Q: The target is a conjugal transfer protein from an unclassified Methanosphaera, possibly just one domain of it: MNSDIINTLFSNIDKIHTTQMGIGRIKRNLKLDLDDGDVVDYCIKRISEYDEVVLKGKNYYIHVDDMIFTVNKNSFTIITAHLK

The starting binder is a nanobody, numbered sequentially along its chain: QVQLQESGGGLVQAGGSLRLSCAASGGKASKYKLGWFRQAPGKEREFVAASNPIDDSTYYADSVRGRFTISRDNAKNTVYLEMNSLKPEDTAVYYCAAGYLYRSYSFGPEDFDFWGQGTQVTVSS

The predicted pose of the binder on its target:
């Protein structure tokens, strides 16, 4: 089950994106000092280093160290990210 | 950061075999694609083989397919390159490389983010 979830996520990793509002939210929640244009690339790199991926409801919840990324399973939009 | 250390290079006669090892260290080493490149004098660094940790798939350059085998021991974070039926054309410095999975099916040198120091393989006729 987990390998199917992970395979699906990474088969679609090039689709991962977010909105301008999502960029602001991610920067605030993760306390990032990055240009807006670098935020999605940062998120993708951290997601690729995952500790755990859980698919629940309509979202992937990707745990990396003290961070959690929430990614919609259909659109691959990063909804939010936060520190635990 | 991932650190990579190659070993196992040396001098071998044509038709012979060698096994290269690359130990990957660092916190997230198991999450990276791992692969081998080589560079002969006067040539560009070229892809040899890679292993993807997601589905354990392996990839080979056409010039080595059927002769070289890449394998991965995730418990040791080590990737191996078994080189059989070696030819003088295989003479090169062999580099271990690691890359983030967001370009998991691209195998140019620019698609890998961390590099070892290299190990010399010399195949004599």

A: All structures and binding effects discussed here are inferred by computation, not observed in experiments.

Q: The binder's G27, in CDR1, has no steady contact with the target. Could G27K boost predicted binding?

A: Yes, it is predicted to, and this mutant becomes the baseline. K27 only grazes the target's D65, while the binder's K28 gains a hydrogen bond to the backbone of target E49. Extra positive charge may suit this acidic patch.

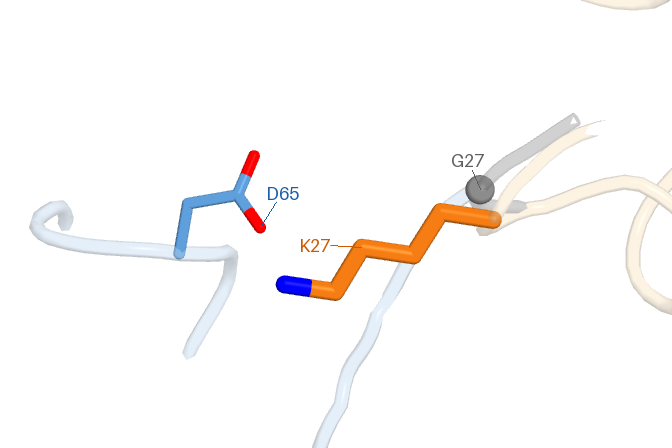
G27K beside target D65, with the old side chain gray, the new one orange and target residues blue. In every panel, a dashed line is a polar contact in that particular model; the text goes by what most predictions agree on, which may be fewer bonds.

Q: In CDR3, Y102 rests against the target's I44 and K45. True or false: with Y102E, the binder is predicted to bind less well than the baseline.

A: True, so the swap is dropped. E102 forms a salt bridge with K45 but loses I44 and sits near the target's negatively charged D41. Elsewhere, binder K27 pairs with target D65 and binder R103 meets target D14, while binder Y32 stops resting on target E49. Repulsion and lost hydrophobic contact probably outweigh the gains.

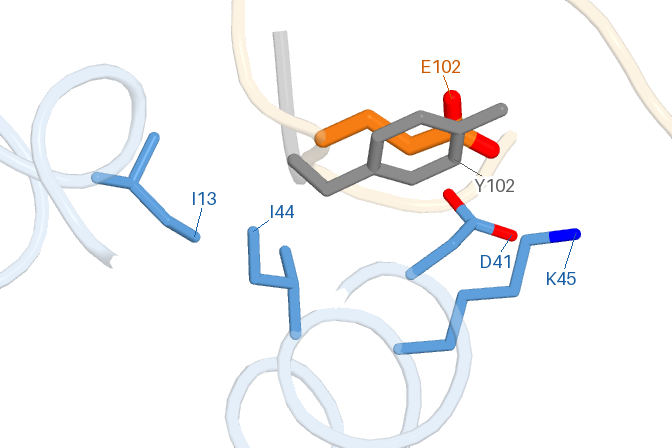
Y102E with target I13, D41, I44 and K45.

Q: What is your verdict on Y102V, replacing that same ring against target I44 and K45: a help, a hindrance or neither?

A: A predicted help, and it joins the baseline. V102 keeps both contacts, so a compact hydrophobic side chain seems sufficient. Binder K27 also gains a salt bridge with target D65, though it does so in the Y102E mutant too.

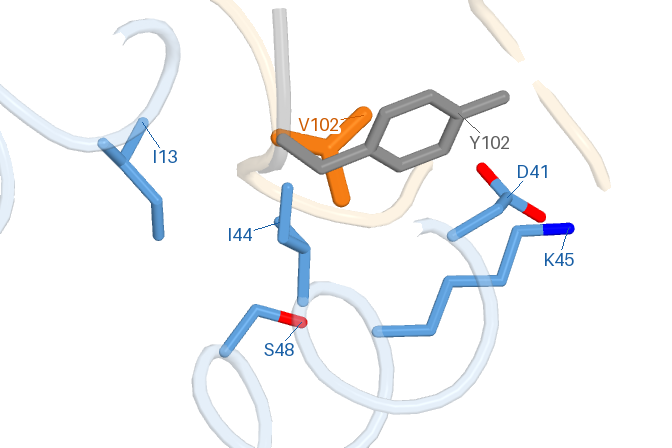
Y102V with target I13, D41, I44, K45 and S48.

Q: Y32, in CDR1, lies against the target's E49 and hydrogen-bonds to it. Does Y32D make a better or a worse binder?

A: A far worse one, by prediction, so Y32 stays. The mutant cannot be placed reliably on the target. Aspartate presumably removes the ring's contact and brings negative charge toward a glutamate.

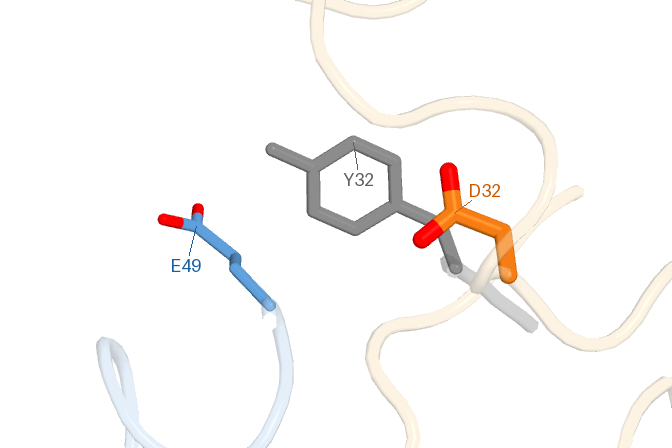
Y32D with target E49.

Q: K31, also in CDR1, touches the target's E49 and Y50 and hydrogen-bonds to the Y50 backbone. How should K31R rank against the baseline?

A: About level in predicted binding, and K31 is retained. Arginine reproduces all those contacts, suggesting that either long, positive side chain can serve.

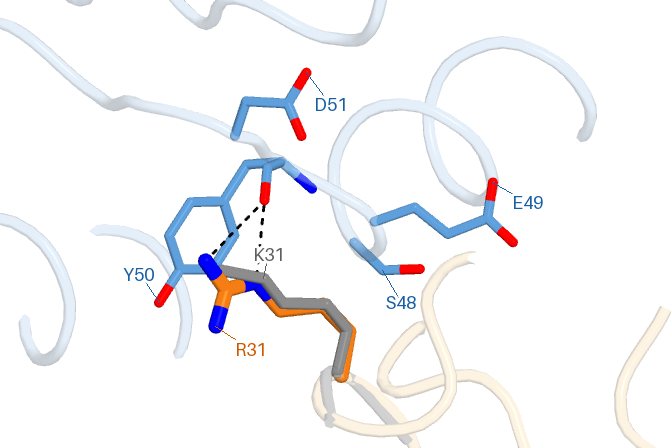
K31R with target S48, E49, Y50 and D51.

Q: K28, in CDR1, forms salt bridges with the target's D51 and D65, touches E49 and hydrogen-bonds to its backbone. I54, in CDR2, sits against target I6, N7 and F10. Could K28N+I54L boost predicted binding?

A: No, it is predicted to reduce binding sharply, and neither swap is kept. N28 merely touches E49, and L54 reaches only F10. Binder Y32 also stops resting on E49, and binder L101 leaves F10. The lost salt bridges and leucine's different shape could both matter, but their effects cannot be separated.

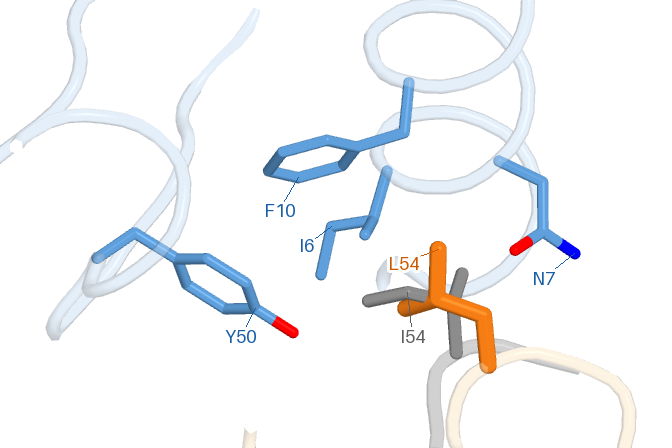
I54L with target I6, N7, F10 and Y50.

Q: K27 pairs with the target's D65, and Y100, in CDR3, lies against target K45 and E49. True or false: with K27R+Y100R, predicted binding falls below the baseline.

A: True, and by a wide margin, so both are discarded. R27 forms salt bridges with E49 and D65 but approaches the target's positive R46. R100 touches K45 and loses E49. Like charges or the missing ring may be responsible, though neither swap can be blamed individually.

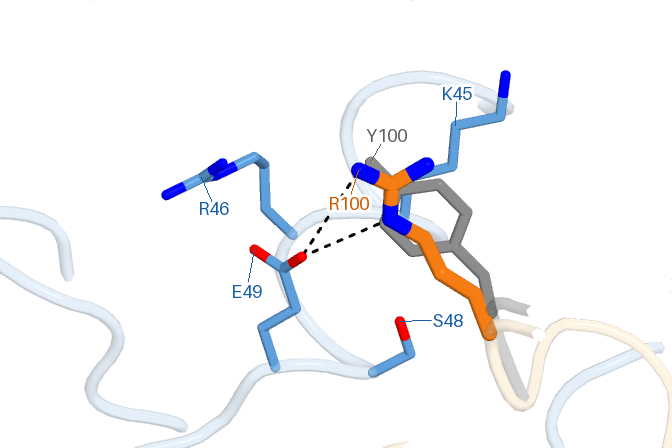
Y100R with target K45, R46, S48 and E49.

Q: L101, in CDR3, nestles against the target's F10. Is L101G a help, a hindrance or neither?

A: A large predicted hindrance, so the baseline stands. G101 loses F10 and only brushes target S48. Binder I54 also loses target I6 and N7, and binder V102 loses target K45. A hydrophobic side chain here probably both covers F10 and steadies the surrounding contacts.

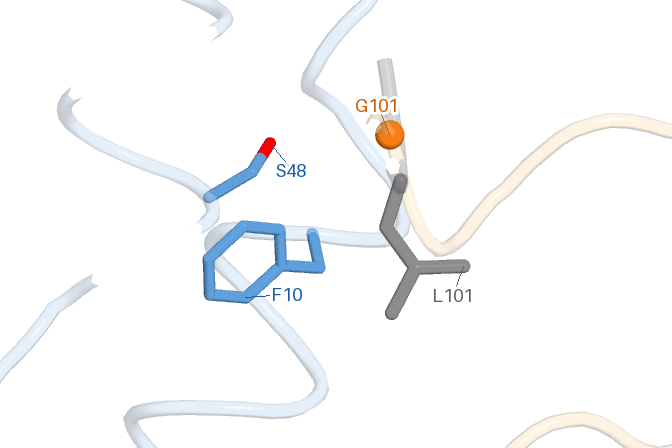
L101G with target F10 and S48.

Q: K28Y+I54S replaces the lysine linked to target E49, D51 and D65 and the isoleucine against target I6, N7 and F10. Better binder or worse?

A: Far worse in the predictions, and it is set aside. No dependable binding arrangement emerges. Tyrosine lacks the charge for salt bridges and serine offers little hydrophobic surface, so either or both could be the cause.

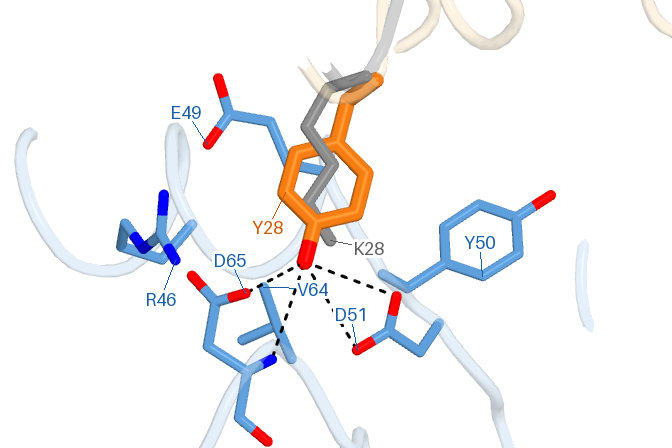
K28Y with target R46, E49, Y50, D51, V64 and D65.

Q: Where does Y100T rank, replacing only the ring that lies against target K45 and E49?

A: Far below the baseline in predicted binding, so Y100 stays. T100 keeps K45 but not E49, and binder V102 loses its own contact with K45. Threonine is probably too small to span this stretch of target helix.

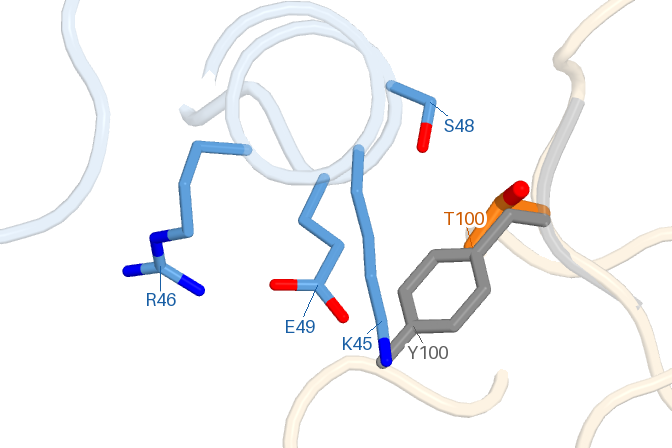
Y100T with target K45, R46, S48 and E49.

Q: In CDR3, L101 contacts the target's F10, and R103 just skims target I13. Could L101M+R103K boost predicted binding?

A: Yes, it is expected to, and both swaps enter the baseline. M101 still contacts F10 and K103 still skims I13, so the contacts do not explain the gain. Flexible methionine might fit the aromatic ring better, but the credit belongs to the pair.

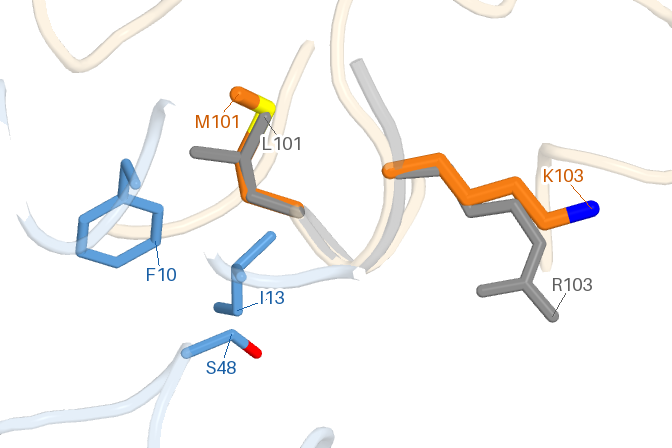
L101M+R103K with target F10, I13 and S48.

Q: K28 still engages target E49, D51 and D65. True or false: with K28E, the binder is expected to bind less well than the baseline.

A: True, much less well, so K28 remains. The model finds no trustworthy placement. Reversing the charge among these acidic residues probably turns attraction into repulsion.

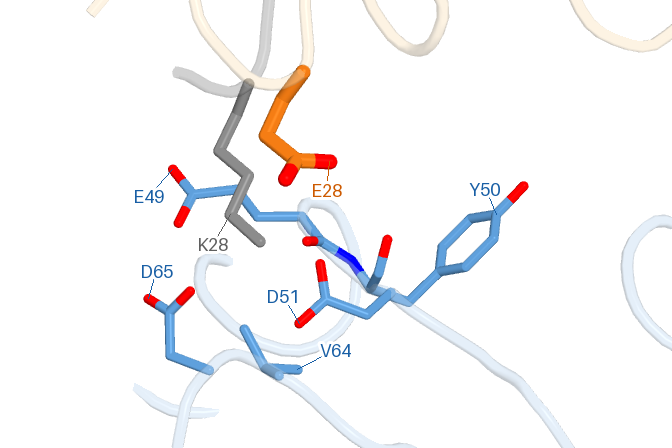
K28E with target E49, Y50, D51, V64 and D65.

Q: Y32 has its ring contact and hydrogen bond with target E49. What is your verdict on Y32R?

A: A predicted hindrance, and it is not kept. R32 still touches E49 and forms a salt bridge with it. The contacts alone do not explain the drop, though the rigid ring may fit better than a flexible chain.

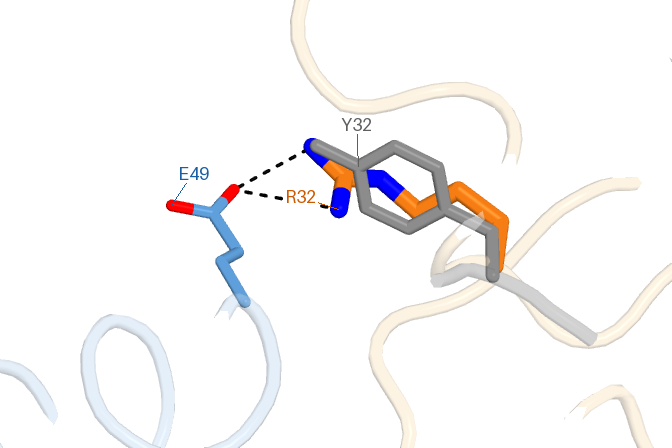
Y32R with target E49.

Q: Does Y32E, replacing the same tyrosine against target E49, make a better or a worse binder?

A: A much worse one, as computed, leaving the baseline unchanged. Its position on the target becomes uncertain. As with aspartate, losing the ring while facing E49 with a like charge is the probable reason.

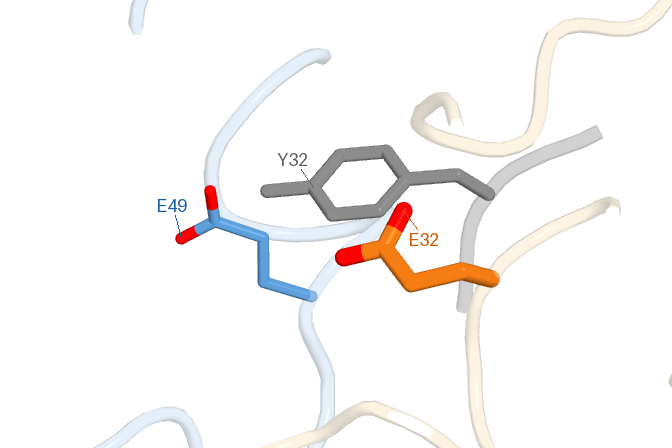
Y32E with target E49.

Q: K31 touches target E49 and Y50 and bonds to the Y50 backbone. How should K31W rank?

A: Far below the baseline in predicted binding, so it is dropped. There is no reliable arrangement to inspect. Tryptophan is bulky and uncharged, and may not fit where slender lysine and arginine do.

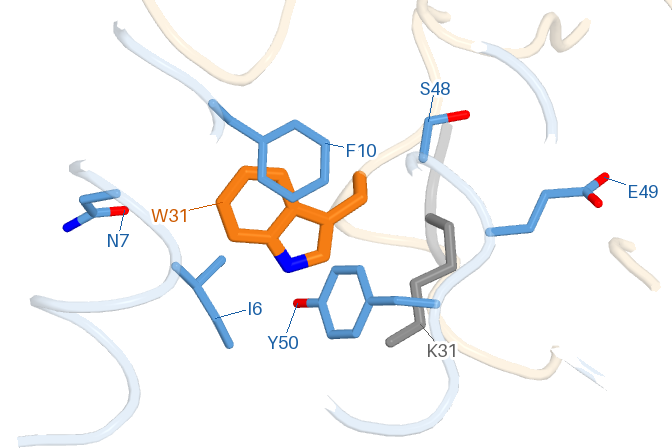
K31W with target I6, N7, F10, S48, E49 and Y50.

Q: Could K31V, replacing that lysine beside target E49 and Y50, boost predicted binding?

A: No, it is expected to reduce binding greatly, and K31 stays. The modelled complex is again unreliable. With a small uncharged residue faring as poorly as a large one, this position seems to need reach and positive charge.

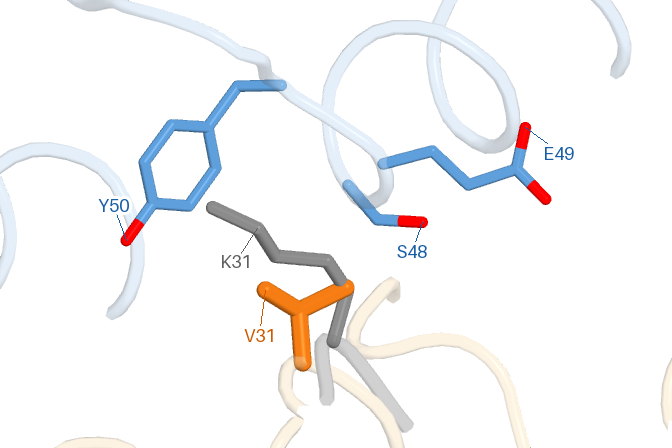
K31V, laid onto the earlier design's pose, with target S48, E49 and Y50.

Q: Y32 holds target E49, and V102 rests against target I44 and K45. True or false: Y32V+V102A is predicted to bind less well than the baseline.

A: True, far less well, and neither swap is carried forward. The mutant has no convincing placement. Both side chains shrink, probably removing contact surface, but each one's share is unknown.

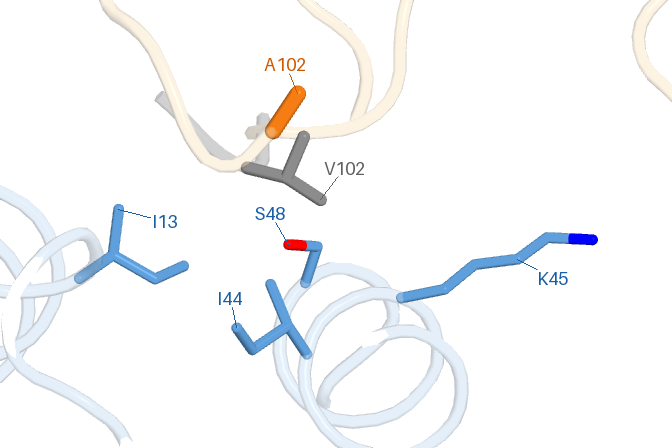
V102A with target I13, I44, K45 and S48.

Q: Y100 spans target K45 and E49. Is Y100N a help, a hindrance or neither?

A: A major predicted hindrance, so Y100 is retained. N100 hydrogen-bonds to target S48 but loses both original contacts. A polar link apparently cannot replace the ring's broad surface.

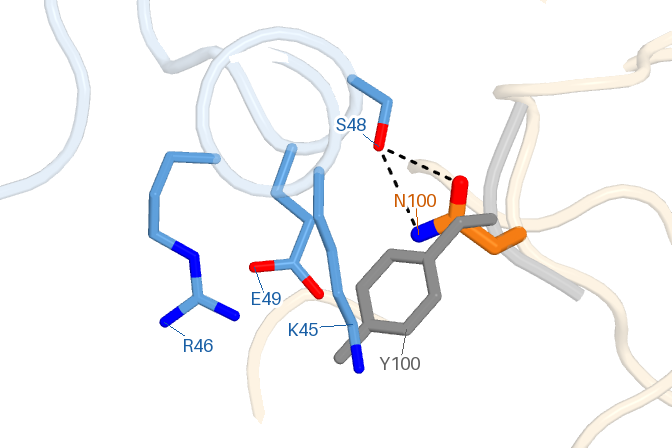
Y100N with target K45, R46, S48 and E49.

Q: Which design comes out best overall?

A: The one carrying G27K+L101M+Y102V+R103K, which is predicted to bind far better than the starting nanobody and has a confidently modelled interface. Its sequence is: QVQLQESGGGLVQAGGSLRLSCAASGKKASKYKLGWFRQAPGKEREFVAASNPIDDSTYYADSVRGRFTISRDNAKNTVYLEMNSLKPEDTAVYYCAAGYMVKSYSFGPEDFDFWGQGTQVTVSS

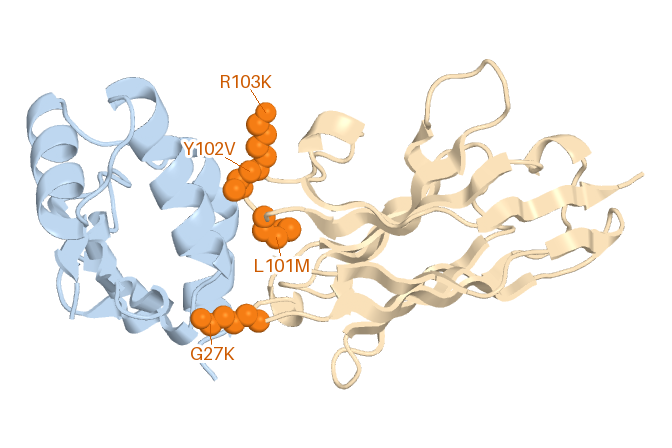
The final complex, with the target pale blue, the binder pale orange and side chains that differ from the start as orange spheres.

Q: What does this target want from a binder?

A: The predictions favor positive CDR1 side chains facing the target's acidic patch of E49, D51 and D65. That means lysine at binder position 28 for the salt bridges, lysine or arginine at 31 to reach the target's Y50 backbone, and a supporting lysine at 27. They also favor tyrosines at 32 and 100, both against target E49, with Y100 extending to K45.

On the target's helices, they favor hydrophobic contact: binder I54 against I6, N7 and F10, M101 against F10, and compact V102 against I44 and K45. The case for M101 rests on its pairing with K103, and I54 is only ever changed alongside K28. Binder S104 adds a hydrogen bond to the target's F10 backbone.

The predictions disfavor acidic residues at binder positions 28, 32 and 102, tryptophan or valine at 31, small polar residues at 100 and glycine at 101. A new salt bridge is no guarantee either: Y102E and Y32R each gain one, yet both are predicted to bind less well.